Scientist: An arginine stands on the exposed sheet of our target, a DUF4253 domain-containing protein, among hydrophobic and small polar side chains.

The target sequence is: MNTEEAVERLEEHITNTVAVLPETLELEPVGPVIKGASCDDPTDGGSQDRVMAARSYWLTGLPVEDNEANAELLHQYWTDHGYVMVHDDRPDDMYIAVRNEEDAFSLALRSNIDGKLSISASSPCFWPEGTPPA

The starting minibinder, 73 residues long, is: MTEKEVTMILYKSWMQENKAIAKYFVEEGKDEEGKRIFDEALRKFREAAAKGDLEAMRNAVKMFVKLISRYLR

Predicted structure:
């Protein structure tokens, strides 16, 4: 998997995940897509020259009073589609984090202090060109 | 693989995800406190991961999530 493929998979995970939310949903980018962040995994033994990709969106068009119901829709989608629950901190915090067992991509739902939801996806560590440099 | 080893792997995947969102959202906002919160949470998470201390890993994550929620706007 190279950088272009990693970014494509981020968007696929997000698009498929949020399809369970109400039709009024609009995705607003949280900054630019991240393509070359240092891959900082202390436990996988891999090279520090690998990178990761990530993408986040605000989930707009959803009333704040519906946050708990919408979080449950996402939780159910993830449970039904091969994601492992890494965190579900509800009700103390609106934070759900999952990892897909097939491709190791991670997603998270979070609320900010104003109740605004965001969704993010991140890749596992990879080489930008898809293979280690020669 | 033990349950603790599996949980630790899943939590460090989680930590990488939070690093990505916090790094760009807070640092692009030029918020020195948000950047400091992120750097400290990452340091604590790495220390906990190096020890295999799952509870400390969870606590670093919870602290970061609570603190960054004020800066993610």
């Amino acid at each position: 998997m190279n950088t272009e493929e990693a970014v494509e998979r981020l968007e696929e995970h997000i698009t498929n995940t949020v399809a369970v939310l109400p039709e009024t949903l609009e995705l607003e980018p949280v900054g630019p897509v991240i393509k070359g962040a240092s891959c900082d995994d202390p436990t996988d033994g891999g090279s520090q020259d690998r990178v990761m990709a990530a993408r986040s969106y605000w989930l707009t068009g959803l009333p704040v009073e519906d946050n708990e119901a919408n979080a449950e829709l996402l939780h159910q989608y993830w449970t039904d589609h091969g994601y492992v629950m890494v965190h579900d901190d509800r009700p103390d915090d609106m934070y759900i984090a999952v990892r897909n067992e097939e491709d190791a991509f991670s997603l998270a739902l979070r609320s900010n202090i104003d109740g605004k939801l965001s969704i993010s996806a991140s890749s596992p560590c990879f080489w930008p060109e898809g293979t280690p440099p020669a | 693989m033990t349950e603790k080893e599996v949980t630790m792997i899943l939590y460090k995947s989680w930590m990488q995800e939070n690093k990505a969102i916090a790094k760009y959202f807070v640092e692009e906002g030029k918020d020195e406190e948000g950047k400091r919160i992120f750097d400290e949470a990452l340091r604590k998470f790495r220390e906990a991961a190096a020890k295999g201390d799952l509870e400390a890993m969870r606590n670093a994550v919870k602290m970061f999530v609570k603190l960054i929620s004020r800066y993610l706007r």

Colleague: That arginine is Arg110. Every structure and outcome here is a computed prediction, untested by experiment. Replacements are always in the binder, and the partners they touch are the target's. Each candidate is built on and compared with the incumbent, the best design so far.

Scientist: What about glutamate in place of Lys4, tyrosine in place of Lys12 and proline in place of Val61?

Colleague: In helix 1, Lys4 has no regular partner and Lys12 touches Asp41; Val61, in helix 3, meets His87. The combination is predicted to destabilize the complex, and no reliable pose emerges. Proline may disrupt helix 3, but its effect isn't isolated.

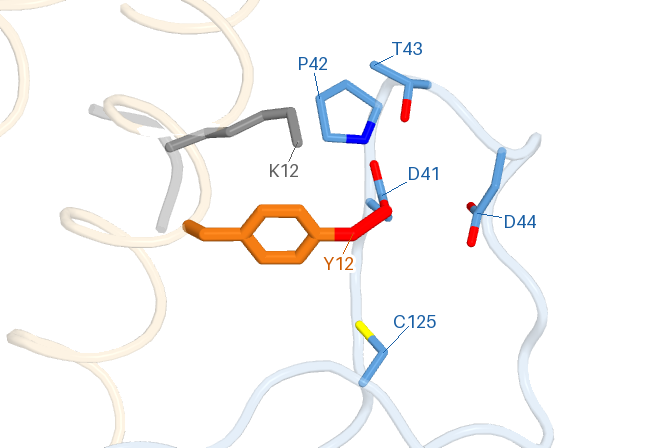
Tyrosine (orange) in place of Lys12 (gray), with target Asp41, Pro42 and Thr43 in blue. Only one of the repeated predictions is pictured each time, with dashes for its possible hydrogen bonds; the text goes by what most predictions agree on, which may be fewer bonds.

Scientist: And glutamate in place of Ile9, with tyrosines in place of Lys12 and Glu17?

Colleague: Along helix 1, Ile9 makes no lasting contact, Lys12 touches Asp41 and Glu17 meets Ala108. This candidate is predicted to stabilize the complex greatly and becomes the incumbent. Glu9 grazes Arg99, Tyr12 rests on Pro42, and Tyr17 covers Ala108, Ser120 and Ser122. That uncharged patch may prefer a neutral partner, though no single replacement can claim the gain.

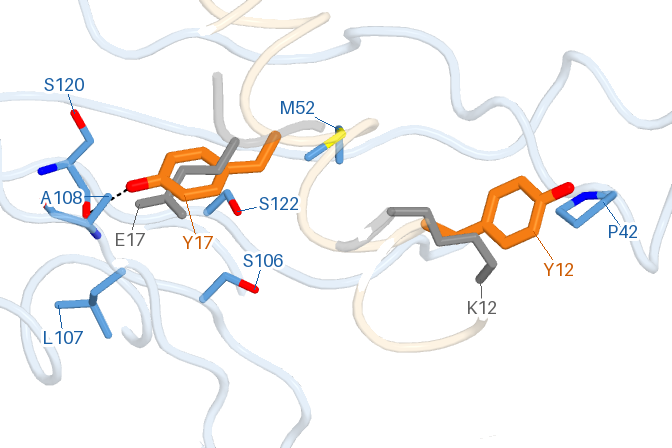
Tyrosines in place of Glu17 and Lys12, with target Pro42, Ala108, Ser120 and Ser122.

Scientist: Serine in place of Val65?

Colleague: This helix 3 valine lies against Tyr95, and its backbone hydrogen-bonds to Arg110. Serine is predicted to destabilize the complex sharply. It bonds to Arg110 but leaves Tyr95, suggesting that nonpolar contact with the ring matters.

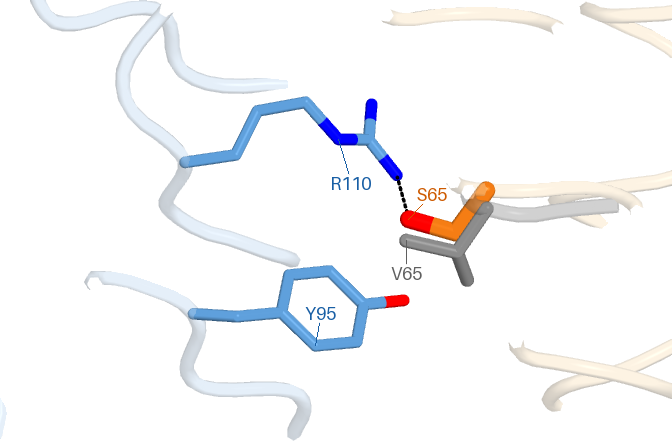
Serine in place of Val65, with target Tyr95 and Arg110.

Scientist: How does alanine fare in place of Leu42?

Colleague: Leu42, in helix 2, only brushes Asp40. The prediction is a greatly destabilized complex. Alanine loses that touch, and binder Arg46 loses its salt bridge to Asp40. Perhaps leucine supports the binder's own fold.

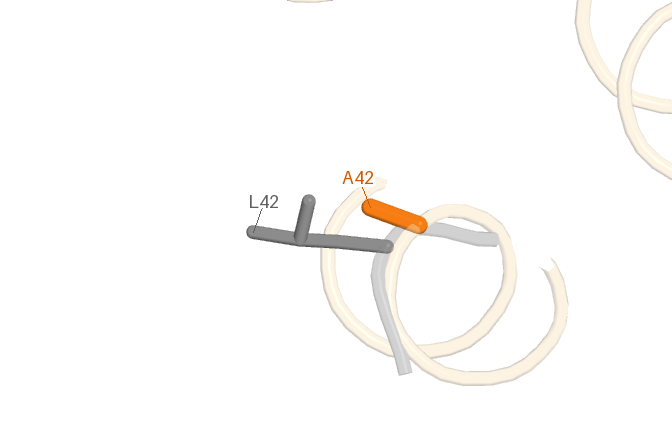
Alanine in place of Leu42, with the old binder overlaid on the new pose and no target residue close enough to draw.

Scientist: Glutamate in place of Leu10?

Colleague: From helix 1, Leu10 presses against Val86 and Arg99. Glutamate is predicted to destabilize the complex. It keeps Arg99 and trades Val86 for Val84, where a charge probably suits the greasy surface poorly.

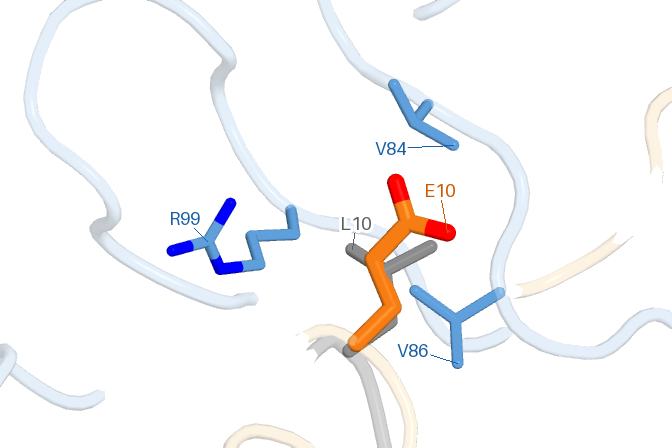
Glutamate in place of Leu10, with target Val84, Val86 and Arg99.

Scientist: What does isoleucine do in place of Ala20?

Colleague: Ala20, on helix 1, lightly touches Ile34, Ala37 and Met52. The replacement is predicted to destabilize the complex severely, leaving no dependable pose. There may be too little room for a branched side chain.

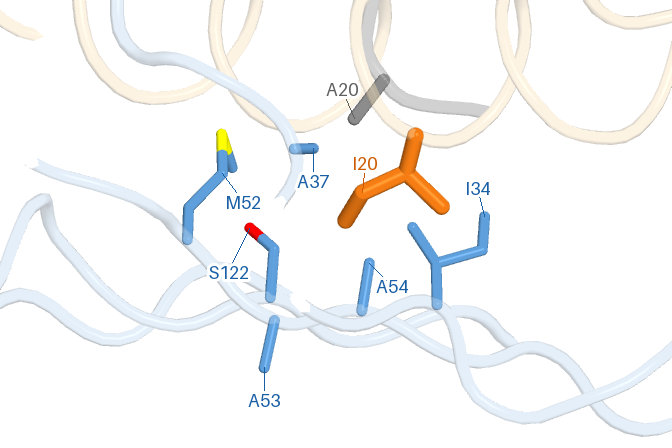
Isoleucine in place of Ala20, overlaid on the earlier pose, with target Ile34, Ala37 and Met52.

Scientist: Serine in place of Lys62?

Colleague: Lys62 forms a salt bridge from helix 3 to Asp89. Serine is predicted to destabilize the complex greatly. The binder's placement becomes uncertain, plausibly because a short, neutral side chain cannot replace that charge pair.

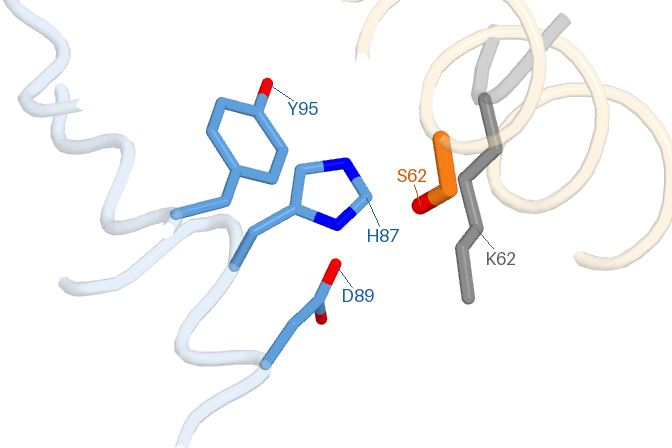
Serine in place of Lys62, with target His87, Asp89 and Tyr95.

Scientist: And isoleucine in place of Tyr24?

Colleague: This helix 1 ring rests on Pro32 and Ile34 in a target loop. The complex is predicted to be strongly destabilized. Isoleucine finds no steady partner and the binder shifts, so the ring's reach may anchor this edge.

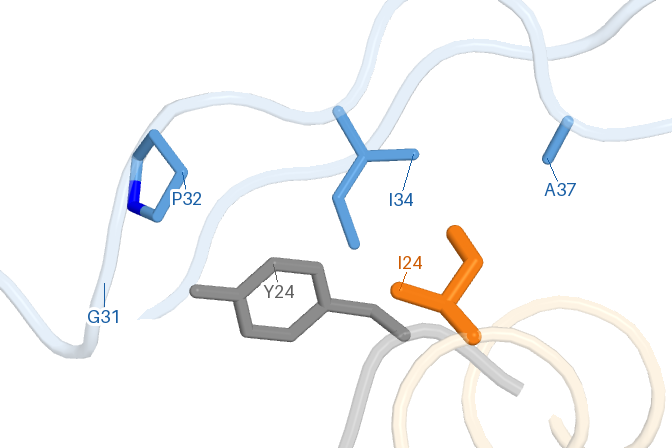
Isoleucine in place of Tyr24, with target Pro32 and Ile34.

Scientist: Isoleucine in place of Leu10?

Colleague: Leucine contacts Val86 and Arg99. Its isomer is predicted to destabilize the complex greatly. Both partners remain, so the local contacts don't explain it, although binder Ser69 loses its hydrogen bond to Arg110.

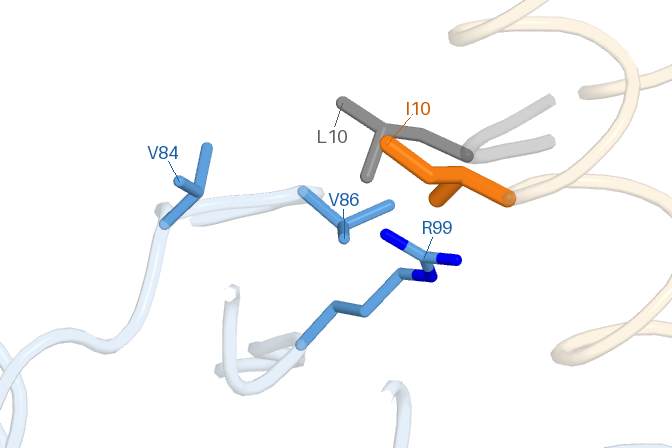
Isoleucine in place of Leu10, with target Val84, Val86 and Arg99.

Scientist: What about leucine in place of Glu9?

Colleague: Glu9 just reaches Arg99. Leucine is predicted to destabilize the complex sharply. It touches Thr43 instead, which suggests that even loose charge attraction to Arg99 is valuable.

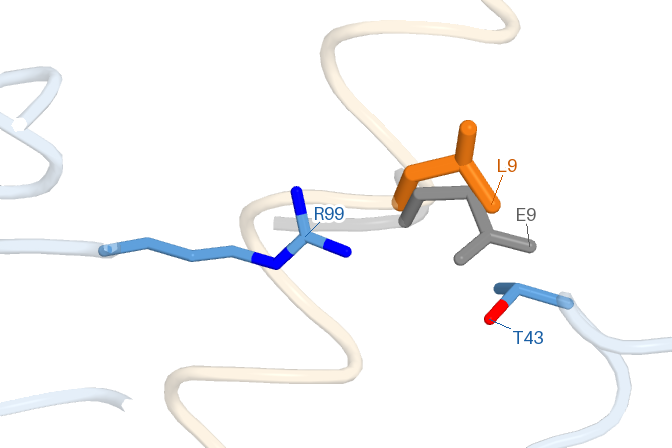
Leucine in place of Glu9, with target Thr43 and Arg99.

Scientist: Asparagine in place of Glu9, methionine in place of Lys19 and alanine in place of Leu72?

Colleague: Glu9 grazes Arg99, Lys19 in helix 1 hydrogen-bonds to the Ser38 backbone, and Leu72 in the binder's tail lies against Trp58 and Arg110. Together they yield a candidate predicted to destabilize the complex greatly. Asn9 hydrogen-bonds to Arg99, but Met19 only skims Ser38 and Asp40, and Ala72 scarcely reaches Trp58 and Asn112. Lost charge or lost packing could be responsible.

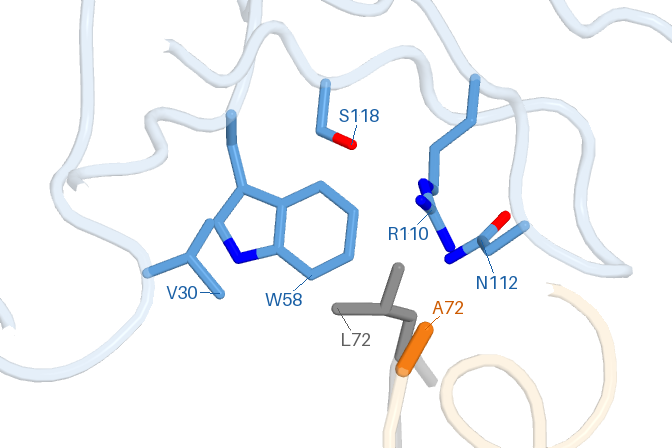
Alanine in place of Leu72, with target Trp58, Arg110 and Asn112.

Scientist: Aspartate in place of Ser69?

Colleague: Ser69, on helix 3, hydrogen-bonds to Arg110. Aspartate is predicted to stabilize the complex and is carried forward. The contact becomes a salt bridge, likely a better match for the arginine's positive charge.

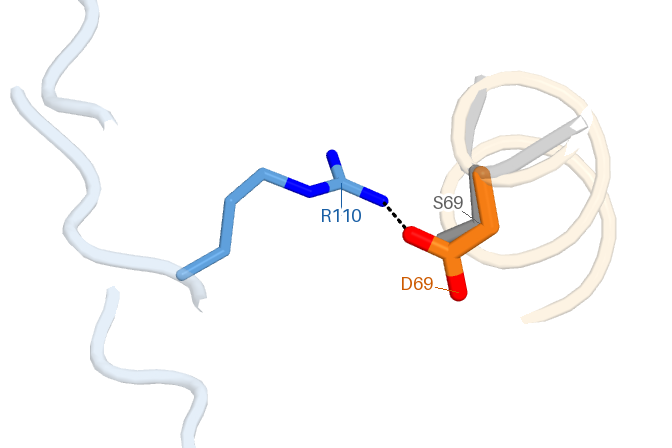
Aspartate in place of Ser69, with target Arg110.

Scientist: And aspartate in place of Arg58?

Colleague: The binder's Arg58, also on helix 3, leans on His87. Here the prediction is a strongly destabilized complex. Aspartate keeps that contact and adds a hydrogen bond to it, so contacts offer little explanation. Repulsion from target Asp89 is one possibility.

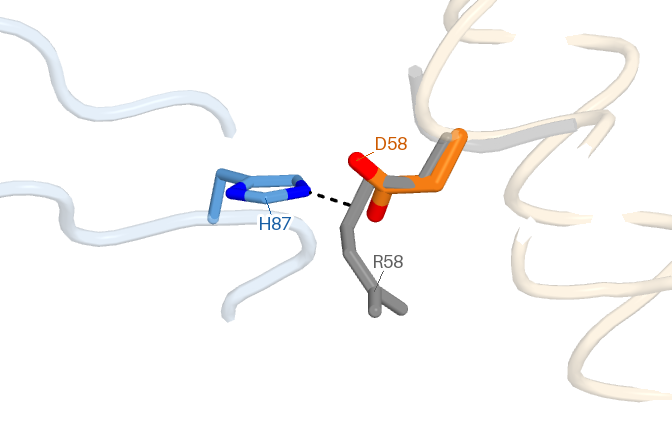
Aspartate in place of Arg58, with target His87.

Scientist: Tyrosine in place of Val6?

Colleague: Val6, early in helix 1, has no consistent partner. Tyrosine is predicted to stabilize the complex, giving a new incumbent. It hydrogen-bonds to Glu101, presumably thanks to its greater reach and its hydroxyl.

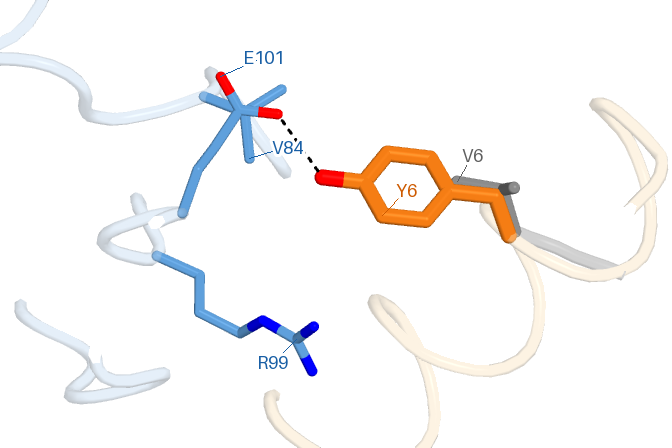
Tyrosine in place of Val6, with target Val84, Arg99 and Glu101.

Scientist: How about tryptophan in place of Gln16?

Colleague: Gln16, on helix 1, lies along Cys39, Asp40 and Asp41, hydrogen-bonding to the Asp40 backbone. This candidate is predicted to destabilize the complex. Tryptophan touches Asp41, Met52 and Cys125 without that bond; its bulk may fit the loop poorly.

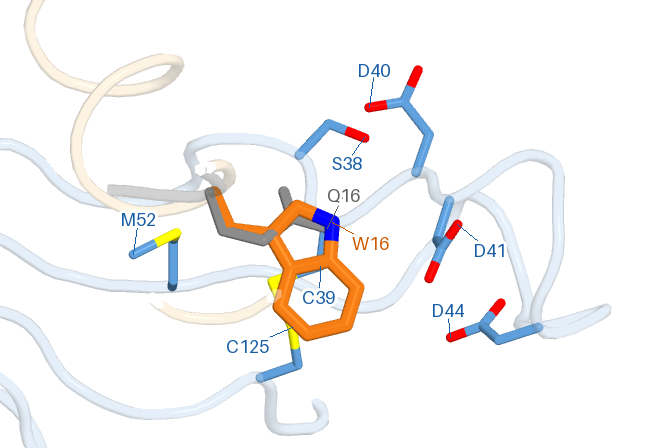
Tryptophan in place of Gln16, with target Asp40, Asp41, Met52 and Cys125.

Scientist: Isoleucine in place of Trp14?

Colleague: From helix 1, Trp14 spans Val86, His87, Tyr95 and Ala97, and hydrogen-bonds to Tyr95. Isoleucine is predicted to destabilize the complex severely. It retains only Val86 and Ala97, apparently too small to cover the patch, and cannot make the bond.

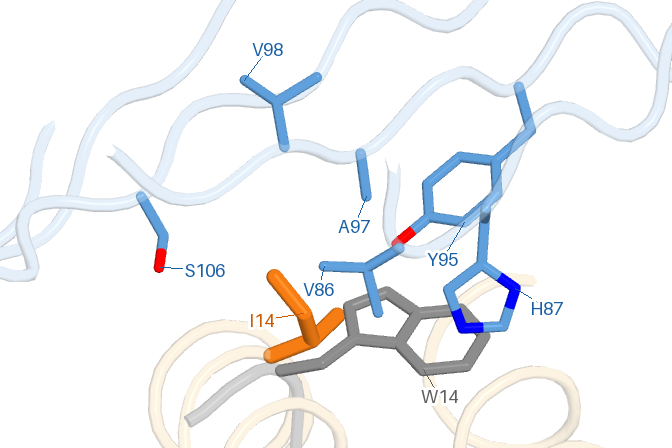
Isoleucine in place of Trp14, with target Val86, His87, Tyr95 and Ala97.

Scientist: Phenylalanine in place of Ile68?

Colleague: Ile68, on helix 3, sits against Arg110. The ring is predicted to destabilize the complex. It touches Arg110 too, leaving the cause unclear, though binder Tyr17 loses a hydrogen bond to the Leu107 backbone.

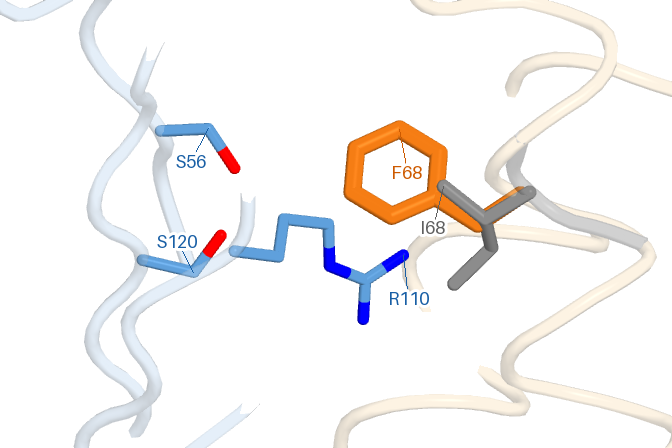
Phenylalanine in place of Ile68, with target Ser56, Arg110 and Ser120.

Scientist: What happens with methionine in place of Tyr17?

Colleague: In the incumbent, Tyr17 makes that backbone bond and touches Ser106, Ala108 and Ser122. Methionine is predicted to stabilize the complex and is kept. It gives up the bond but extends the packing to Leu107, Ser120 and Ala121. A flexible, nonpolar chain probably follows this surface more closely.

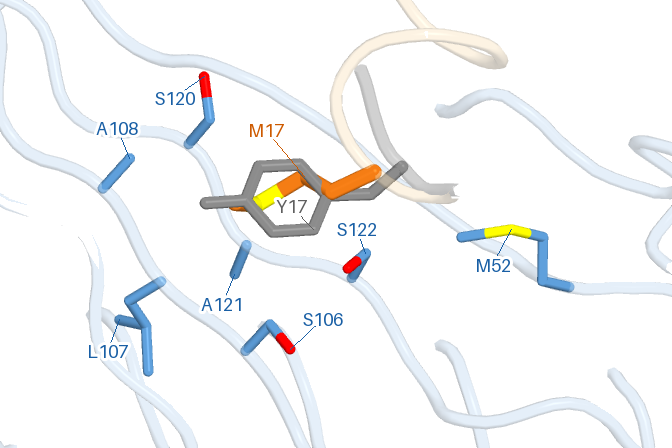
Methionine in place of Tyr17, with target Ser106, Leu107, Ala108, Ser120, Ala121 and Ser122.

Scientist: Asparagine in place of Gln16?

Colleague: Gln16 now touches Cys39 and Met52. Asparagine is predicted to leave stability about unchanged, so the incumbent stays. It keeps both partners and adds Asp40, hydrogen-bonding to its backbone. Either amide seems to fit.

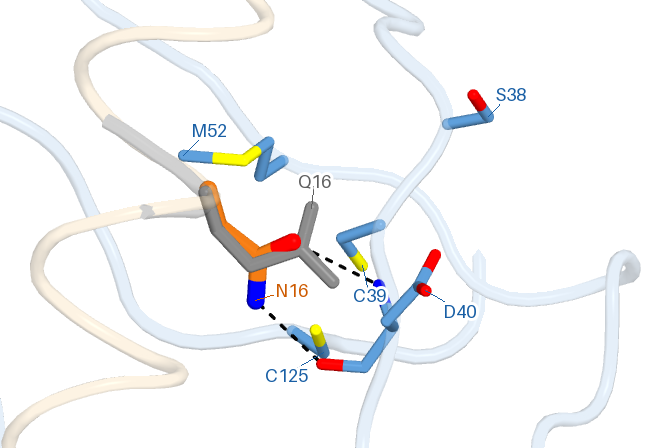
Asparagine in place of Gln16, with target Cys39, Asp40 and Met52.

Scientist: Which design is best overall?

Colleague: The one carrying Tyr6, Glu9, Tyr12, Met17 and Asp69, which is predicted to form a far more stable complex than the starting binder.

Its sequence is: MTEKEYTMELYYSWMQMNKAIAKYFVEEGKDEEGKRIFDEALRKFREAAAKGDLEAMRNAVKMFVKLIDRYLR

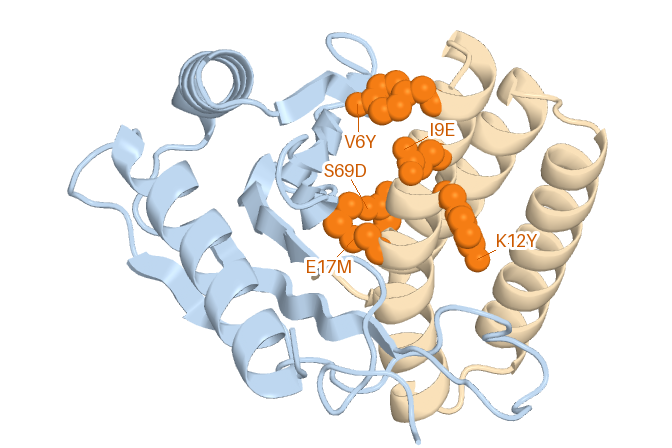
The final complex, with the target pale blue, the binder pale orange and side chains that differ from the start as orange spheres.

Scientist: So what does this target want from a binder?

Colleague: The predictions favor close packing from helix 1: leucine at 10 against Val84 and Val86, tryptophan at 14 beside Tyr95, flexible methionine at 17 over Ala108, and an aromatic ring at 24 on Pro32 and Ile34. Helix 3 adds nonpolar Val65 on Tyr95 and Ile68 on Arg110. Around these, they favor complementary polar pairs: binder Glu9 with Arg99, Lys62 with Asp89, Asp69 with Arg110, and Tyr6 with Glu101. They disfavor bulk at binder positions 16, 20 and 68, acids at 10 and 58, isoleucine at 10, and trimming Leu42, even though it hardly meets the target.